The target is a bacterial DUF3833 domain-containing protein.

Target sequence: MNRLKNLILLGAVMVLSACTSPSLSHYDNTTPTLDIKEYFDGPIQAWGVVQDWRGNVTRKFDIEMVGSWDGDTGTLEEDFVYDNGKTQRRVWNITKISDKDYEGTASDIKGKARGQTNGNAVQWQYQMNLEVDGKTYLVTFDDWMFAMKDGVLINRSYIKKFGITVAELTIFMKKK

Starting nanobody, numbered sequentially along the chain: EVQLVESGGGLVQAGGSLRLSCVASGITVSTAALAWYRQPPGNERDWVATIVRYTIVYADSVKGRFTVSRDNAKNTLYLQMNSLEPEDTATYYCWDPYNDIWGQGTLVTVSS

Folding the sequences together gives this model.
């Protein structure tokens, strides 16, 4: 294996990642300020689509969410309803670590999710085993949430396998 | 223990209406996920509608004709069926997907 080939490949990957990777620091001083504990408290309704790598919508769903907090520890119940009537329930257990840092667990994720806030933005990142066409893949969910006015939140999720985006989610949320 | 009991089925002419009831115990209807399914004679169960908190989703075949509602004081889920067609003839079931509990069903027969 050529050492030069490895150096060129590593450099190209780093350049592409730097050009395409979002940065939470970009949202310094943006408004309205998004705090996970404040937003995800009480009932929230959401609507979402999944797009494959070609941009085609492959799945539609609704989510009913209820957040509740006891100090810096919270629970976010998520009830998914798909357009074929099937349901899925996920319960996040969330801890506020600092003013800008959160952690979470759920039964269907691997390890802990990490959350960071800045301005009107939140990044929430976790791993899970995702079934696609009868096969299971370990994927990373890279969720970016942006606060809008009137209790609206737009979530853009990038589902990555080996660092490559294989699907995207767009979720519109509204506080009730 | 979760229990679901359907009632309100019967014989009705095409174009008519019926209201089905699903009385729940062991769960709270206002916060539960519940679904209506139906099984036509000699066929598999077909999805009709699902309710989760404030979200209701309907199968395309019943949209605009069927309406799901609740009476929280009676812990009861309803299915209002309007503009009934012979193809709506089936045994109707209430289902709790999280506990995997089915009711015993109520028969609806729609005559021509």
């Amino acid at each position: 294996m050529n050492r030069l080939k490895n150096l060129i490949l590593l450099g190209a990957v780093m350049v592409l990642s730097a050009c395409t990777s979002p940065s939470l620091s970009h949202y310094d001083n943006t408004t309205p300020t998004l705090d996970i504990k404040e937003y995800f408290d009480g009932p929230i309704q959401a609507w979402g689509v999944v797009q494959d790598w070609r941009g085609n919508v492959t799945r539609k769903f609704d989510i009913e969410m209820v957040g509740s907090w006891d100090g810096d520890t919270g629970t976010l119940e998520e009830d998914f309803v798909y357009d074929n009537g099937k349901t899925q329930r996920r319960v996040w257990n969330i801890t506020k670590i600092s003013d800008k840092d959160y952690e979470g667990t759920a039964s269907d994720i691997k390890g802990k999710a990490r959350g960071q806030t800045n301005g009107n933005a939140v990044q929430w990142q976790y791993q899970m085993n995702l079934e696609v066409d009868g096969k299971t893949y370990l994927v990373t969910f890279d969720d970016w949430m942006f606060a809008m006015k009137d209790g609206v939140l737009i979530n853009r999720s990038y589902i990555k396998k080996f660092g490559i985006t294989v699907a995207e989610l767009t979720i519109f949320m509204k506080k009730k | 223990e979760v229990q679901l009991v359907e009632s309100g089925g019967g014989l009705v002419q095409a174009g008519g209406s019926l209201r089905l009831s699903c009385v729940a115990s062991g769960i709270t209807v206002s916060t539960a996920a519940l679904a209506w399914y139906r099984q036509p004679p000699g066929n598999e169960r077909d999805w009709v509608a699902t309710i989760v908190r404030y979200t209701i989703v309907y199968a395309d075949s019943v949209k605009g004709r069927f309406t799901v509602s609740r009476d929280n004081a009676k812990n009861t889920l309803y299915l209002q069926m309007n503009s009934l067609e012979p193809e709506d003839t089936a045994t109707y079931y209430c289902w709790d997907p999280y506990n995997d509990i089915w009711g015993q069903g109520t028969l609806v027969t729609v005559s021509s």

All structures and outcomes here are computed, with each effect coming from a comparison of predicted interfaces rather than from measurement.

Problem: What happens when the binder takes T50L in CDR2 and Y98N in CDR3?

Solution: The variant shows a large predicted loss, with no reliable pose. In the parent, T50 rests on target V81 and hydrogen bonds to the backbone of target G85, while Y98 hydrogen bonds to target D79 and lies against R89. Leucine lacks a hydroxyl and asparagine has less reach, so either could be responsible.

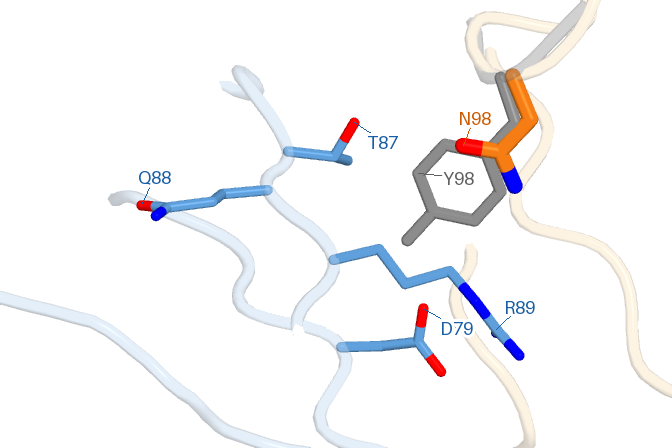
Y98N laid onto the parent's pose near target D79, T87, Q88 and R89, with the old side chain gray, the new one orange and target residues blue. Here and below, any dashes link polar atoms that lie close in one sampled model; the text follows the consensus of the predictions, so the two can differ.

Problem: How does the CDR2 pair R53K and Y54T fare?

Solution: It brings a predicted gain and becomes the parent. K53 keeps arginine's salt bridge to target D79 and its packing on E64, but lets go of E77 and V66. T54 gives up tyrosine's contact with target K176, keeps the backbone hydrogen bond to E64 and adds one from its side chain. That hydroxyl suits an acidic partner, though neither mutation is tested alone.

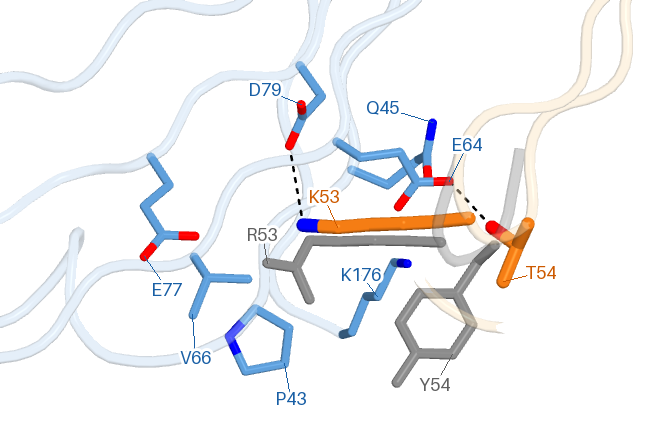
R53K and Y54T near target E64, V66, E77, D79 and K176.

Problem: What do V52T in CDR2 and P97E in CDR3 do together?

Solution: A large predicted loss follows, and the binder has no dependable placement. The parent's V52 sits against target D79 and V81, and its P97 against target T87. Both snug contacts receive more polar residues, which may fit poorly.

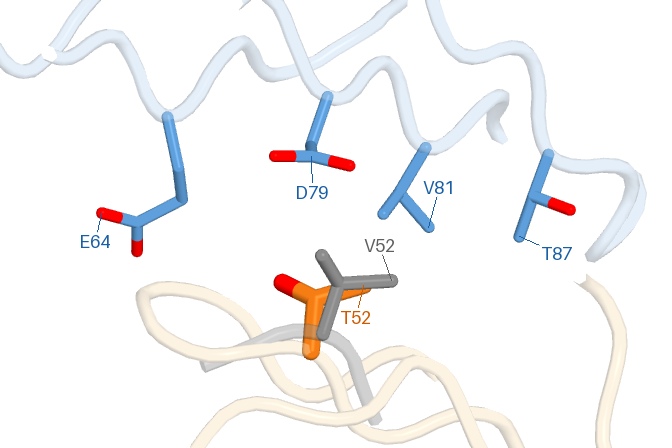
V52T laid onto the parent's pose near target E64, D79, V81 and T87.

Problem: What is the effect of V57F in CDR2?

Solution: The predicted loss is large. V57 makes a hydrophobic contact with target V81, and phenylalanine is hydrophobic too, but the variant's pose is too uncertain for contacts to explain the result.

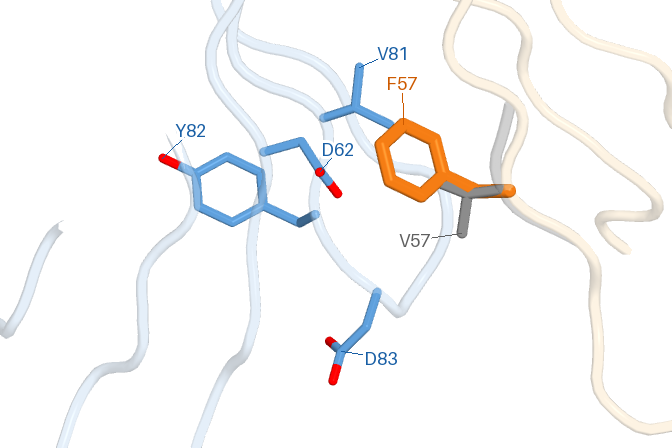
V57F laid onto the parent's pose near target D62, V81, Y82 and D83.

Problem: How does the binder respond to T54E, P97Y and Y98R?

Solution: With a large predicted loss and no trustworthy pose. T54E puts an acid where threonine hydrogen bonds to target E64, and Y98R puts a positive charge where tyrosine lies on target R89. Repulsion is plausible at both sites, and P97Y also adds bulk beside target T87.

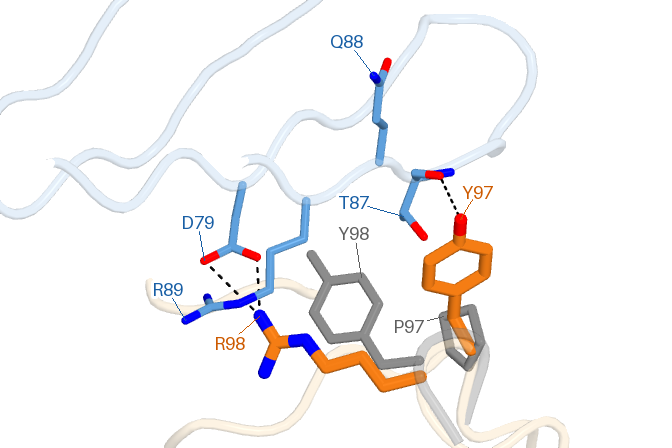
Y98R and P97Y near target D79, T87, Q88 and R89.

Problem: What comes of P97I on its own?

Solution: This variant gives a predicted loss. Proline sits against target T87, whereas isoleucine only grazes it. A larger hydrophobic side chain need not make a closer contact, and removing proline may also loosen CDR3.

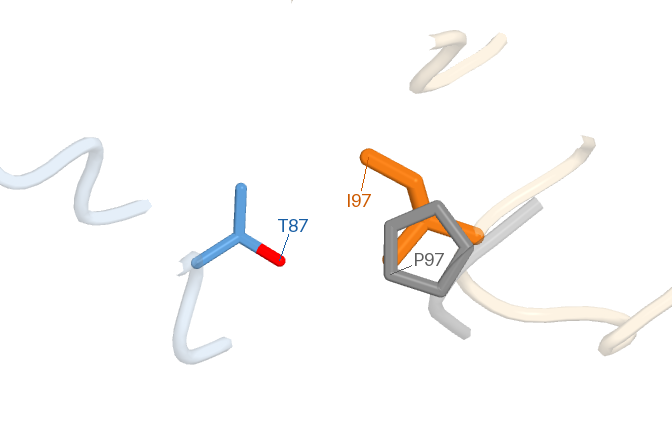
P97I beside target T87.

Problem: Where do T50L, T54A and Y98S take the design?

Solution: To a large predicted loss, without a credible pose. Binder positions 50 and 54 lose the hydroxyls that bond to target G85 and E64. Serine keeps one at 98, but is probably too short to reach target D79 as tyrosine does. Their separate effects are unknown.

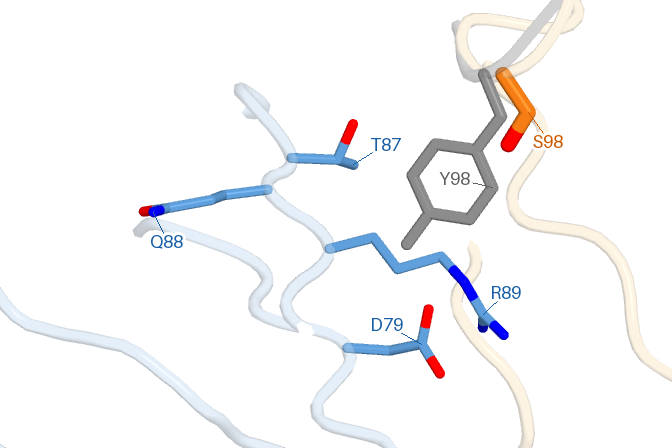
Y98S laid onto the parent's pose near target D79, T87, Q88 and R89.

Problem: What does T54P do in CDR2?

Solution: It causes a large predicted loss, and the pose becomes unreliable. T54 hydrogen bonds to target E64 through both backbone and side chain. Proline has neither an amide hydrogen nor a hydroxyl and restricts the loop's shape, which likely undoes this attachment.

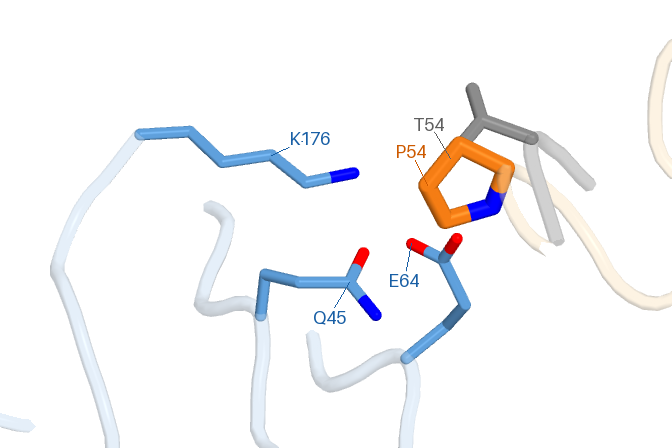
T54P laid onto the parent's pose near target Q45, E64 and K176.

Problem: How do three arginines, K53R, P97R and Y98R, compare with the parent?

Solution: The result is a large predicted loss with no settled pose. Arginine at 53 already pairs with target D79 in the starting design, so suspicion falls more on CDR3. There, the contacts of P97 with target T87 and of Y98 with D79 and R89 are handed to long, positive side chains that may repel R89.

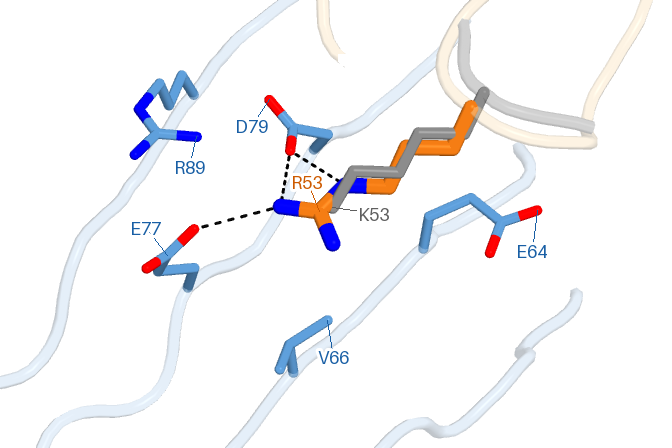
K53R near target E64, V66, E77, D79 and R89.

Problem: What follows from T55I in CDR2 with P97T and Y98M in CDR3?

Solution: A predicted gain makes this variant the parent. I55 trades threonine's hydrogen bonds to target Q45 and E64 for broader packing across D62, I63, E64 and V81, and binder T54 now also presses on E64. T97 stays against target T87 and adds a hydrogen bond that proline's side chain cannot make. M98 lies on target Q88 and R89 but drops the bond to D79. Better packing and the new bond plausibly outweigh what is given up.

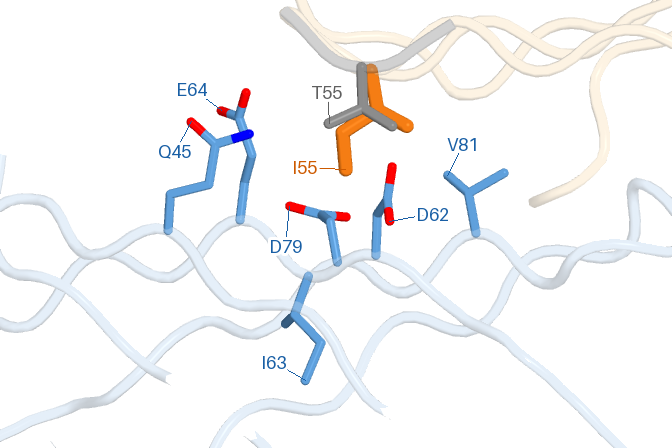
T55I near target Q45, D62, I63, E64, D79 and V81.

Problem: What does the reversion M98Y change?

Solution: It yields a predicted gain and is carried forward. Tyrosine gives up methionine's contact with target Q88, stays against R89 and recovers the hydrogen bond to D79. A ring tipped with a hydroxyl appears to serve both partners. This also suggests that the previous gain comes from T55I, P97T or both.

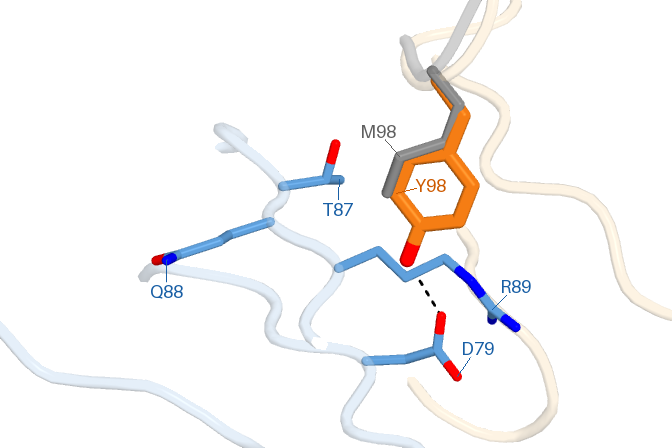
M98Y near target D79, T87, Q88 and R89.

Problem: How does V57W combine with Y98I?

Solution: The pair produces a predicted loss. Where valine meets only target V81, W57 also spreads over K60, D62, Y82 and D83 and hydrogen bonds to the V81 backbone. Binder T31 gains a backbone bond to target R89. I98 still touches R89 but cannot bond to D79, which may outweigh these additions, though tryptophan's own effect is unresolved.

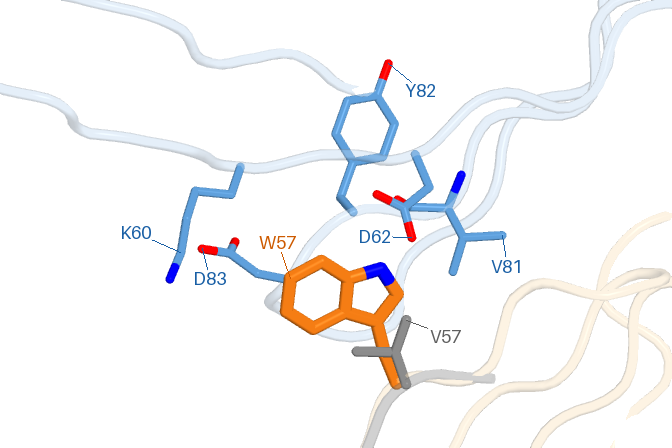
V57W near target K60, D62, V81, Y82 and D83.

Problem: What happens with T97N in CDR3?

Solution: A large predicted loss results. Asparagine still hydrogen bonds to target T87 but lacks threonine's packing there, while binder A33 and V52 come into contact with T87. The bond alone seems insufficient, and threonine's compact, branched shape probably matters too.

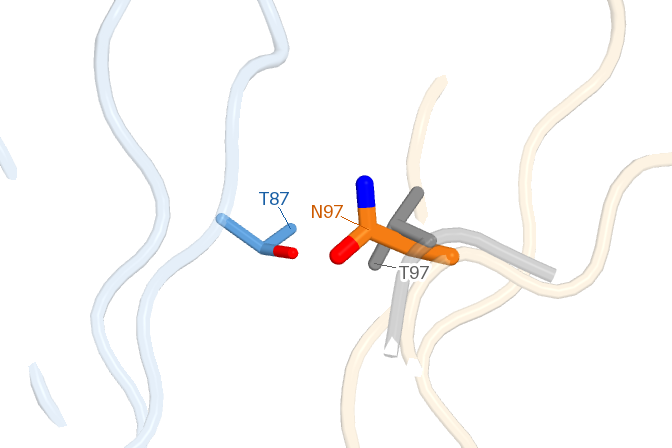
T97N beside target T87.

Problem: What is the outcome of V52Y with Y98D?

Solution: The variant suffers a large predicted loss. Y52 keeps valine's contacts with target D79 and V81, adds a hydrogen bond to D79 and reaches T87. D98, however, loses tyrosine's hold on target D79 and R89 and merely brushes T87. Binder A33 and K53 gain packing, but T54 loses its backbone bond to target E64 and T97 its packing on T87. The bulky ring, the acid near D79 or both may unseat the loops.

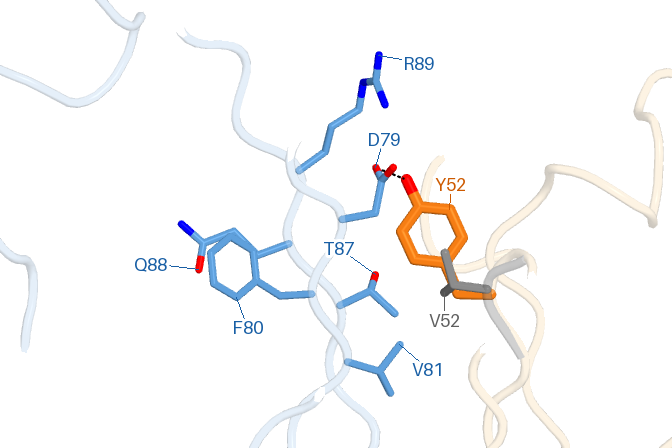
V52Y near target D79, F80, V81, T87, Q88 and R89.

Problem: How does A33V in CDR1 affect the interface?

Solution: The prediction is a large loss. Valine packs against target T87, which alanine hardly reaches, but binder T50, T54 and T97 lose their packing on target G85, E64 and T87, respectively. The added bulk seems to act as a wedge between the two surfaces.

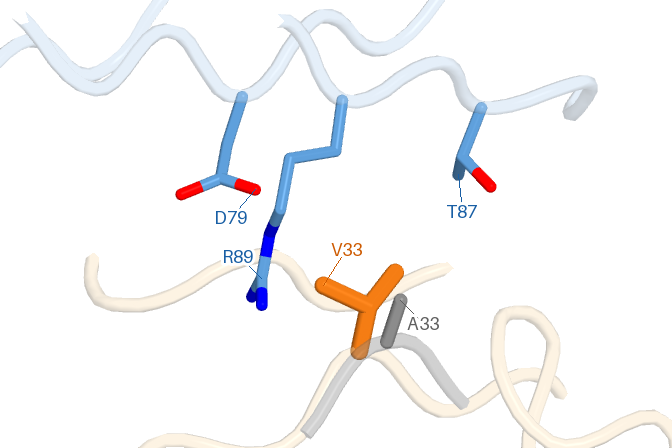
A33V near target D79, T87 and R89.

Problem: What do T54S, T97D and Y98R add up to?

Solution: They amount to a predicted loss, so the parent stays. S54 keeps threonine's hydrogen bonds to target E64 but not its packing. D97 holds on to target T87 and adds a bond to its backbone. R98 turns tyrosine's hydrogen bond with target D79 into a salt bridge, but sets a positive charge against R89. Binder A33, V52 and K53 gain packing, yet the repulsion and the thinner contact at E64 may cost more.

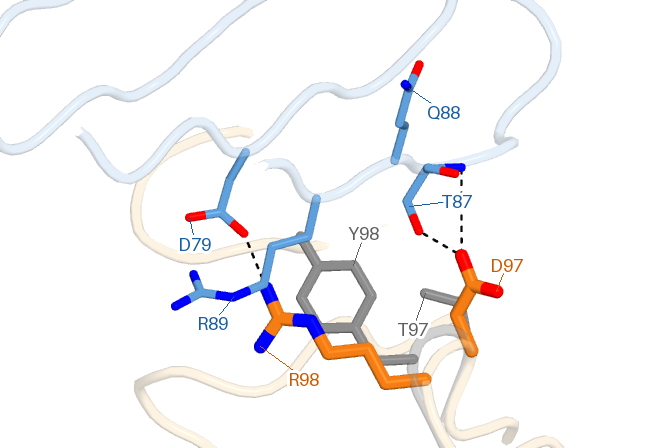
Y98R and T97D near target D79, T87, Q88 and R89.

The best design overall is the parent left by M98Y, which differs from the start by R53K, Y54T, T55I and P97T. It shows a large predicted gain over the start, and its interface is modelled with confidence.

Final sequence: EVQLVESGGGLVQAGGSLRLSCVASGITVSTAALAWYRQPPGNERDWVATIVKTIIVYADSVKGRFTVSRDNAKNTLYLQMNSLEPEDTATYYCWDTYNDIWGQGTLVTVSS

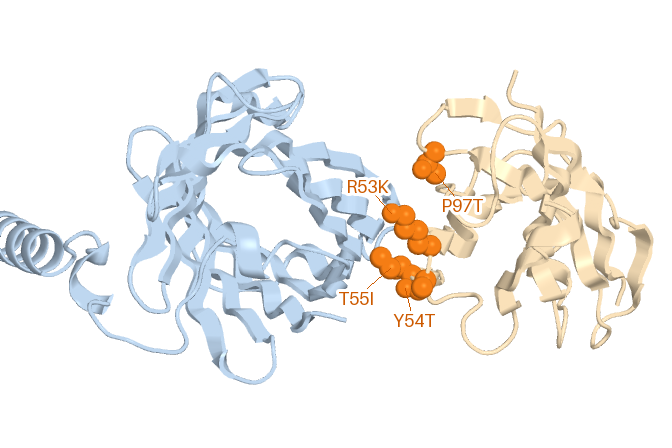
The final complex, with the target pale blue, the binder pale orange and side chains that differ from the start as orange spheres.

The predictions favor a binder that fits closely against the target's strands around E64, D79, V81 and T87, mainly through CDR2. Binder V52, I55 and V57 supply aliphatic packing around target V81, with T50 bonding to the G85 backbone and framework W47 covering D83 to G85. The target's acids are met by donors and a positive charge: T54 bonds to E64 and K53 forms a salt bridge with D79, although it also sits near R89.

In CDR3, the favored residues do two jobs at once. Threonine at 97 both packs on and bonds to target T87, and tyrosine at 98 bonds to D79 while lying against R89. Among single mutations, the predictions disfavor valine for the small alanine at 33, proline at 54, phenylalanine at 57, isoleucine or asparagine at 97, and methionine at 98. Charged residues at 97 or 98 appear only in variants with predicted losses, though always alongside other mutations. Added contacts also deserve caution when they come at the expense of the existing hold on target E64, D79 and T87.